The target is YtxJ, a bacillithiol system protein from Pedobacter suwonensis: MDLILKEDAEETNPTISNLHIQVICRTLLSCNCYSVNHIINIMTWVNLTSMEQLDEIKNASGFSLIFKHSTRCSISLMAKKNFEFDWDVIPSETKLYFLDLISYRDISNQIAEVFQVAHQSPQILLIKNGDCVLEASHSDISADEVAEVIAA

The starting design is a 92-residue helical minibinder: NMLKDFFRNLAKALGFSPKEGERLVKSFSEEDYEKFNNMSGEQKIDFLMAFKSMVSALASSEEMLARIRAVFKAAYEEAKKIFLREMAKAAQ

Here is the predicted structure of the unmutated complex.
Amino acid sequence: MDLILKEDAEETNPTISNLHIQVICRTLLSCNCYSVNHIINIMTWVNLTSMEQLDEIKNASGFSLIFKHSTRCSISLMAKKNFEFDWDVIPSETKLYFLDLISYRDISNQIAEVFQVAHQSPQILLIKNGDCVLEASHSDISADEVAEVIAA
Amino acid sequence: NMLKDFFRNLAKALGFSPKEGERLVKSFSEEDYEKFNNMSGEQKIDFLMAFKSMVSALASSEEMLARIRAVFKAAYEEAKKIFLREMAKAAQ
């Protein structure tokens, strides 16, 4: 009877097969019709473009993350990619804000005053209940550290 | 070859036998490997990020996810070296 033998085999079967890896990899090698953000995006950046949004962050309960980035700087691009590579470790309810420093210097200046953190570029600020509880810049920017502070 | 080594490491992390791992490597043509080799460091990073996301979505346990993350992180560090080299060359 096939049920008894199949039950034993199912207990030992891996969840990810050789074929799964082949299909995924061929799709990625052969198709340029996808955006990395659309494929991997469990979380979405909210563009921080107004002082009203900054007020919302200041008054919000829970965690908000502000990522300040210069879109013309390769160092900032690498910092953003480093962060995004591991950001699945960050709880999905975390609100993620992206600030383009070239376009919104006035908002960047206000962030430094509101949260009492000296400006750096690139820089993250993790805000809990209106207070900055973690700041990091340049090569110190880490999704793992953000997740650790949230879980603490 | 970066991608061939990556497949061997990924296969090991997923619990494939060495024979199954080599079958995975051989399932791709030299043209496939050349497509990846010709990617810029930035393109390799984006490829690995998407690949990691899709494979991680299939993980059934935190232990499996941790092993997947470690393999992809190692490959990412190699792609990062390429990207940094490319940035340094462009600055000359």
């Amino acid at each position: 009877m096939d049920l008894i033998l199949k039950e034993d085999a199912e207990e030992t079967n891996p969840t990810i097969s050789n074929l799964h890896i082949q299909v995924i990899c061929r799709t990625l090698l052969s198709c340029n019709c996808y955006s990395v953000n659309h494929i991997i995006n469990i979380m979405t950046w909210v563009n921080l473009t107004s002082m009203e949004q900054l007020d919302e962050i200041k008054n919000a309960s829970g965690f908000s993350l502000i990522f300040k980035h210069s879109t013309r700087c390769s160092i900032s691009l690498m910092a953003k990619k480093n962060f995004e590579f591991d950001w699945d470790v960050i709880p999905s309810e975390t609100k993620l804000y992206f600030l383009d420093l070239i376009s919104y210097r006035d908002i960047s200046n206000q962030i430094a005053e509101v949260f009492q953190v000296a400006h750096q570029s690139p820089q993250i600020l993790l805000i809990k209940n209106g207070d900055c509880v973690l700041e990091a810049s340049h090569s110190d920017i880490s999704a793992d550290e953000v997740a650790e502070v949230i879980a603490a | 070859n970066m991608l061939k080594d990556f497949f061997r490491n990924l296969a090991k992390a997923l619990g494939f036998s060495p024979k199954e791992g080599e079958r995975l490597v051989k399932s791709f043509s030299e043209e496939d490997y050349e497509k990846f080799n010709n990617m810029s460091g930035e393109q390799k990073i984006d490829f690995l990020m998407a690949f990691k996301s899709m494979v991680s979505a299939l993980a059934s346990s935190e232990e499996m996810l941790a092993r997947i993350r470690a393999v992809f992180k190692a490959a990412y560090e190699e792609a990062k070296k390429i990207f940094l080299r490319e940035m340094a060359k462009a600055a000359q």

The site is mostly helical and has two sides. On one, the target's Ile21, Ile24, Cys25, Leu28 and Leu29 offer a hydrophobic surface to the binder's early helices and part of helix 4. On the other, binder helices 4 and 5 meet the target's Met78 and Phe85, among polar neighbors such as Lys81, Asn82 and Asp88.

All structures here are models, and every effect on binding is a computed estimate that no experiment has tested. Each round edits the template, meaning the best design so far.

What happens when the binder's Phe16 changes to Met? Predicted binding stays about the same. From its loop, Phe16 rests against the target's Ser17 and Asn18, and methionine reaches both as well. This polar edge seems to have no special need for a ring. The template stays.

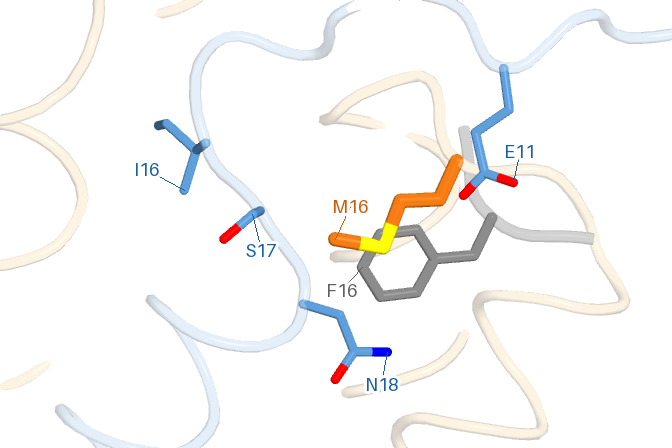
Phe16 to Met near the target's Ser17 and Asn18, with the old side chain in gray, the new one in orange and target residues in blue. These views use one predicted model apiece and draw its polar contacts as dashes; the description keeps to bonds found in a majority of the models.

How does the binder fare with Phe36 to Gln and Leu48 to Lys together? The pair is predicted to diminish binding sharply and is dropped. Phe36 in helix 3 only grazes the target's Leu29, and Leu48 in helix 4 only grazes its Phe85. The variant has no reliable pose, so there are no new contacts to compare. These hydrophobic residues may support the binder's own fold, which polar replacements could unsettle, but neither edit can be singled out.

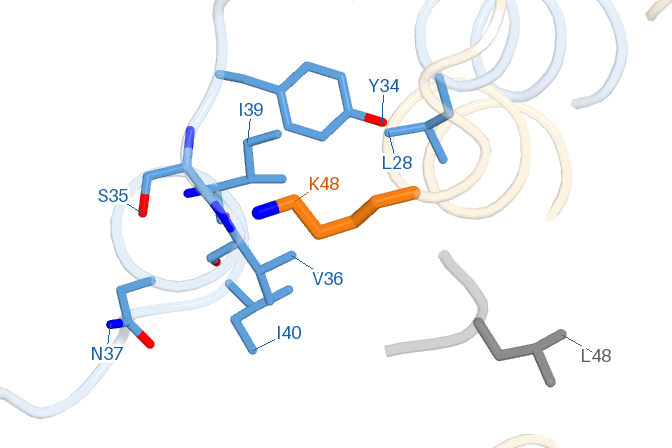
Leu48 to Lys, with the variant laid onto the earlier design's pose, near the target's Leu28, Val36 and Ile40.

What about Met49 to Lys and Met54 to Val, both in binder helix 4? Binding is predicted to hold roughly level, so the template is unchanged. Lys49 keeps methionine's contacts with the target's Glu84 and Phe85 but loses Ile40. The shorter Val54 retains the target's Ile24 while giving up Leu28 and Ile39. New contacts may compensate: the binder's Leu48 settles against target Phe85, and its Lys52 gains a salt bridge to target Asp86.

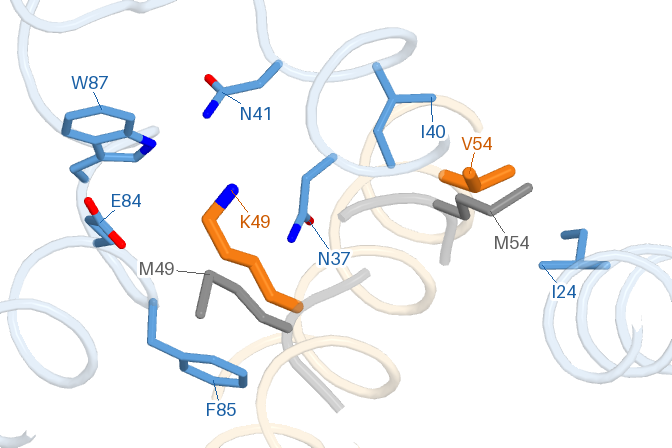
Met49 to Lys and Met54 to Val, with the target's Ile24, Ile40, Glu84 and Phe85.

Do Leu10 to Ile and Phe16 to Ile make a difference? The prediction hardly moves, and neither edit is kept. In binder helix 1, Ile10 meets the target's Ile21 just as leucine does, preserving a hydrophobic pairing. The binder's Ile16 loses target Ser17 but holds Asn18, another sign that this loop position is flexible in what it accepts.

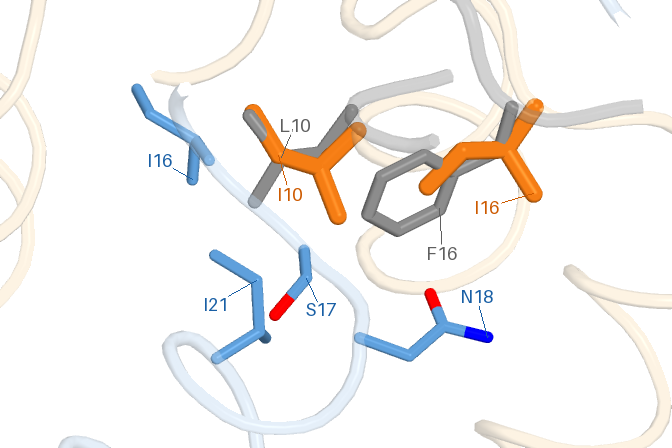
Leu10 to Ile and Phe16 to Ile beside the target's Ser17, Asn18 and Ile21.

Next, what does Phe7 to Leu do in binder helix 1? It leaves predicted binding essentially unchanged. Phe7 lies against the target's Ile21 and Cys25, whereas the smaller leucine just brushes Ile21. The binder's Leu3 now reaches Cys25, which may make up the loss. The template keeps Phe7.

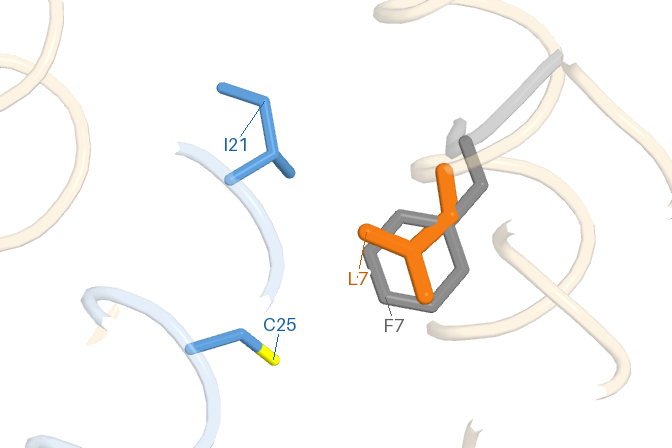
Phe7 to Leu next to the target's Ile21 and Cys25.

And Leu58 to Met, toward the end of binder helix 4? No real change in binding is expected. Both side chains sit against the target's Ile16 and His20, so one medium-sized hydrophobic residue apparently serves as well as the other. Leu58 remains.

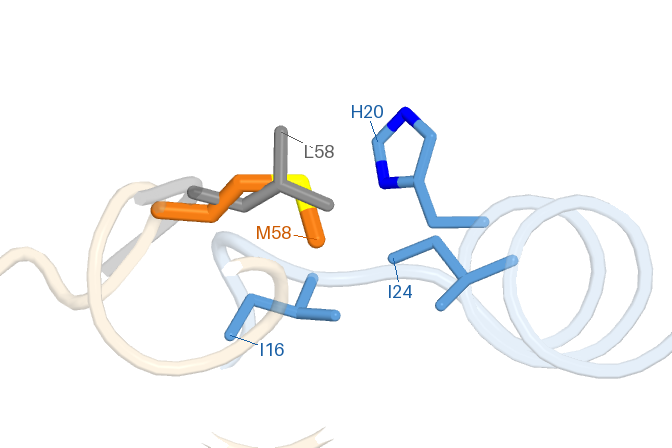
Leu58 to Met with the target's Ile16, His20 and Ile24.

What comes of pairing Lys52 to Ser with Tyr76 to Phe? This is predicted to diminish binding, and the template stands. In binder helix 4, Lys52 forms a hydrogen bond to the backbone of the target's Phe85 and a salt bridge to its Asp88. Serine, short and uncharged, loses both, though it still touches Phe85. In helix 5, Phe76 stays against target Asn82 and Phe85 but lacks the hydroxyl with which tyrosine bonds to Asn82. The lost polar links are the likely cost, although their separate shares are unknown.

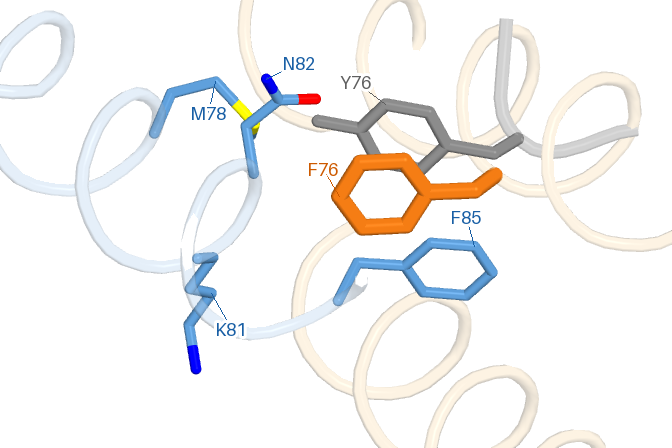
Tyr76 to Phe among the target's Met78, Lys81, Asn82 and Phe85.

How do Glu42 to Gln and Tyr76 to Leu play out? Together they too are predicted to diminish binding, and they are set aside. The binder's Glu42 forms a salt bridge with the target's Lys81, which neutral glutamine scarcely contacts. Leu76 keeps target Phe85 but loses Asn82, hydrogen bond included. As in the previous round, a salt bridge and the Asn82 bond disappear together, so the drop cannot be assigned to either alone.

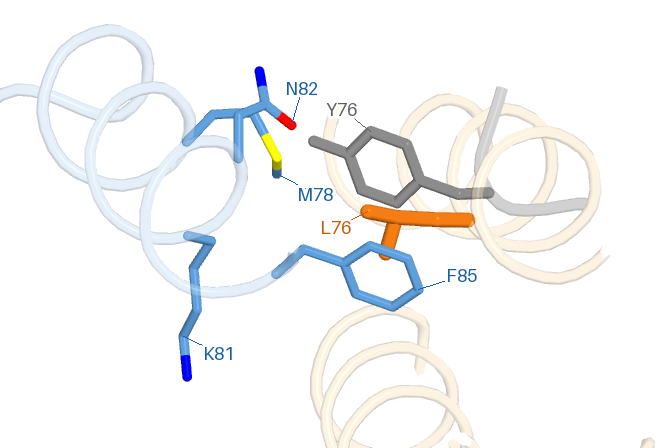
Tyr76 to Leu near the target's Lys81, Asn82 and Phe85.

What is the effect of Asp32 to Glu in binder helix 3? Modeled binding is about equal to the template's, and the edit is not adopted. The longer glutamate keeps aspartate's contact with the target's Leu29 and adds a salt bridge to its Arg26. The contacts do not explain why this brings no gain, though charge pairs exposed to water often contribute little.

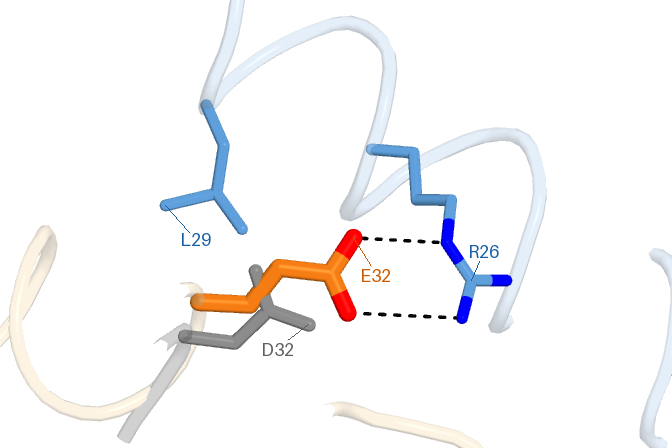
Asp32 to Glu beside the target's Arg26 and Leu29.

What if Phe7 to Leu is combined with Arg23 to Glu? Again the estimate of binding is steady, as is the template. The binder's Leu7 once more loses target Cys25 and only skims Ile21. Position 23 in binder helix 2 makes marginal contact with the target's Asn18 as either arginine or glutamate, which probably explains why its charge can be reversed.

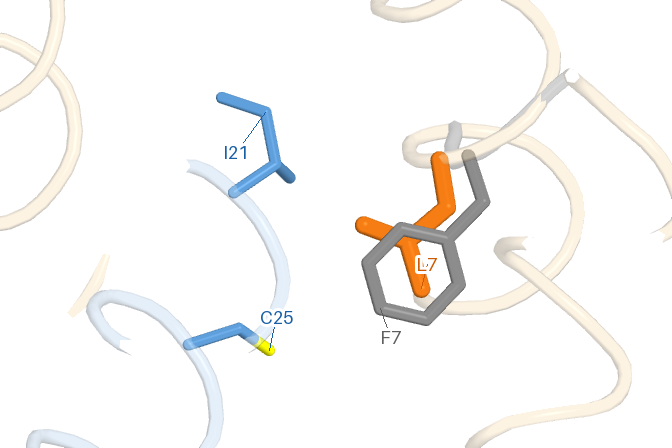
Phe7 to Leu, shown with the target's Ile21 and Cys25.

Where do Leu58 to Tyr and Phe72 to Met lead? They come out about even in predicted binding and are not carried forward. The binder's larger Tyr58 keeps target Ile16 and His20 and extends to Ile24, while Met72 in helix 5 takes over phenylalanine's contact with target Phe85. Nearby, the binder's Leu14 and Val55 lose target Ile21, and Val55 shifts to Ile16 and Ile24. The packing seems to be rearranged without a net benefit.

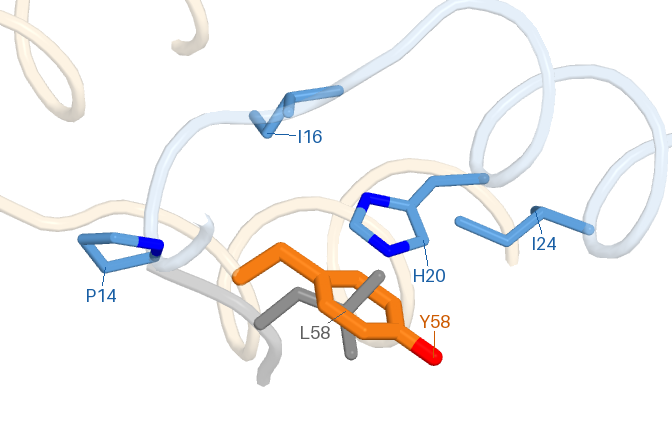
Leu58 to Tyr with the target's Pro14, Ile16, His20 and Ile24.

What does the binder's Tyr76 to Trp do on its own? It is predicted to leave binding much as it is, so Tyr76 stays. Tryptophan preserves the contacts with the target's Asn82 and Phe85, adds Lys81, and still forms a hydrogen bond to Asn82, as its ring NH allows. Both variants that lose this bond fare worse, which suggests that it matters, although each carries a second edit.

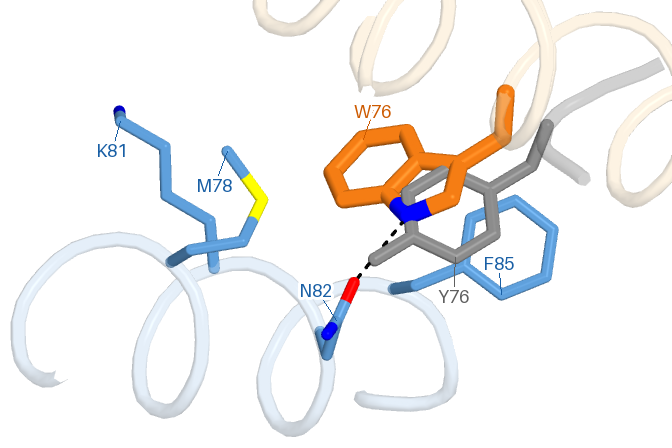
Tyr76 to Trp among the target's Met78, Lys81, Asn82 and Phe85.

How about Ser53 to Met in binder helix 4? The edit is predicted to boost binding, and this design becomes the template. Serine has no lasting contact with the target, while methionine reaches its Ile40, Met43 and Trp87. A long, flexible, nonpolar side chain appears to cover a hydrophobic patch that serine is too short to use. The binder's Gln43 also picks up target Cys33, and its Asp46 picks up target Ile40.

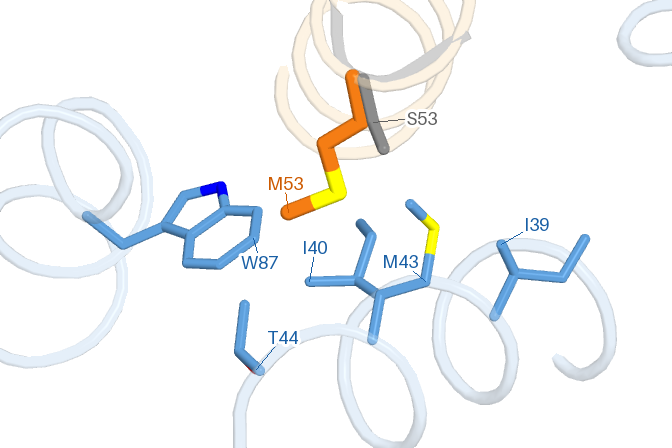
Ser53 to Met near the target's Ile40, Met43 and Trp87.

With Met53 in place, what follows from Leu10 to Glu? Predicted binding is diminished, and the template keeps Leu10. Leucine rests against the target's Ile21, but glutamate hardly reaches it, and the binder's neighboring Leu14 loses both Ile16 and Ile21. Since isoleucine is tolerated at position 10, the likely trouble is a charge placed in a hydrophobic cluster.

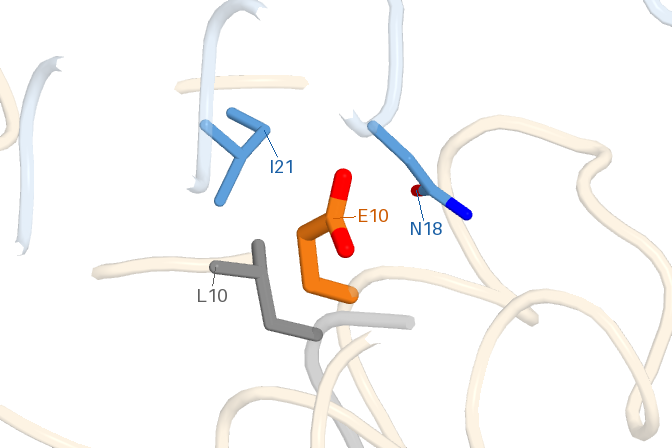
Leu10 to Glu beside the target's Asn18 and Ile21.

What do Glu31 to Ser and Phe83 to Met bring? The pair is predicted to boost binding, and both edits join the template. Position 31 in binder helix 3 has no stable target contact before or after. In helix 5, the template's Phe83 touches only the target's Met78, while Met83 reaches Leu77 too. The binder's Leu48 and Met49 also gain target Phe85 and Trp87, respectively. Methionine's flexibility may give a closer fit, but neither edit is tested alone, so the credit stays with the pair.

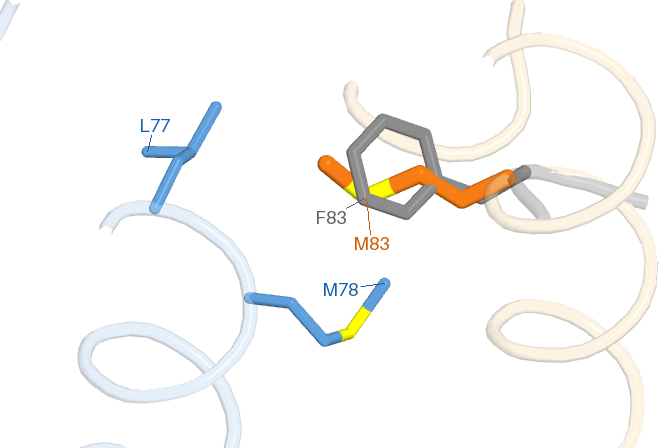
Phe83 to Met against the target's Leu77 and Met78.

The best design overall carries Glu31 to Ser, Ser53 to Met and Phe83 to Met. It has a confidently modeled interface and is predicted to bind far better than the starting design: NMLKDFFRNLAKALGFSPKEGERLVKSFSESDYEKFNNMSGEQKIDFLMAFKMMVSALASSEEMLARIRAVFKAAYEEAKKIMLREMAKAAQ

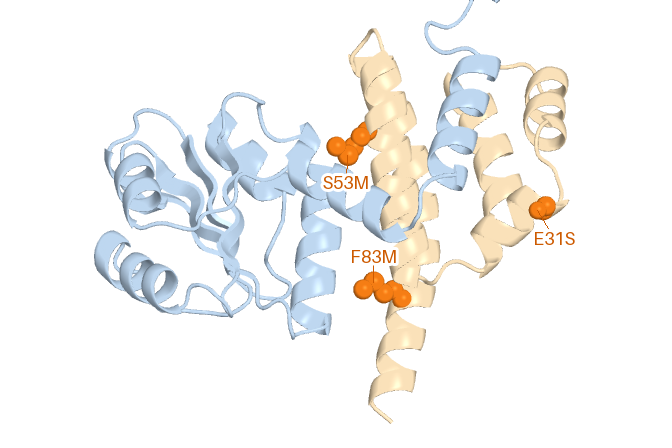
The whole final complex, with the target in pale blue, the binder in pale orange and the side chains that differ from the start as orange spheres.

For this target, the predictions favor broad hydrophobic coverage backed by a few polar links. The binder's Leu10, Leu14, Phe47 and Phe51 cover the target surface from Ile21 to Leu29, with position 10 suited to a nonpolar side chain such as leucine or isoleucine. The clearest single gain comes from methionine at binder position 53, reaching the target's Ile40, Met43 and Trp87. Methionine at 83, against target Leu77 and Met78, is favored in combination with Ser31.

On the polar side, the models favor keeping an acid at binder position 42 for target Lys81, lysine at 52 for target Asp88 and the Phe85 backbone, and a hydrogen-bonding aromatic at 76 for target Asn82. The evidence for these comes largely from paired edits. Binder positions 7, 16, 58 and 72 accept the other hydrophobic residues tried, with no predicted gain. The changes to avoid are a negative charge at position 10, stripping away those polar links, and making Phe36 and Leu48 polar together, however little they seem to touch the target.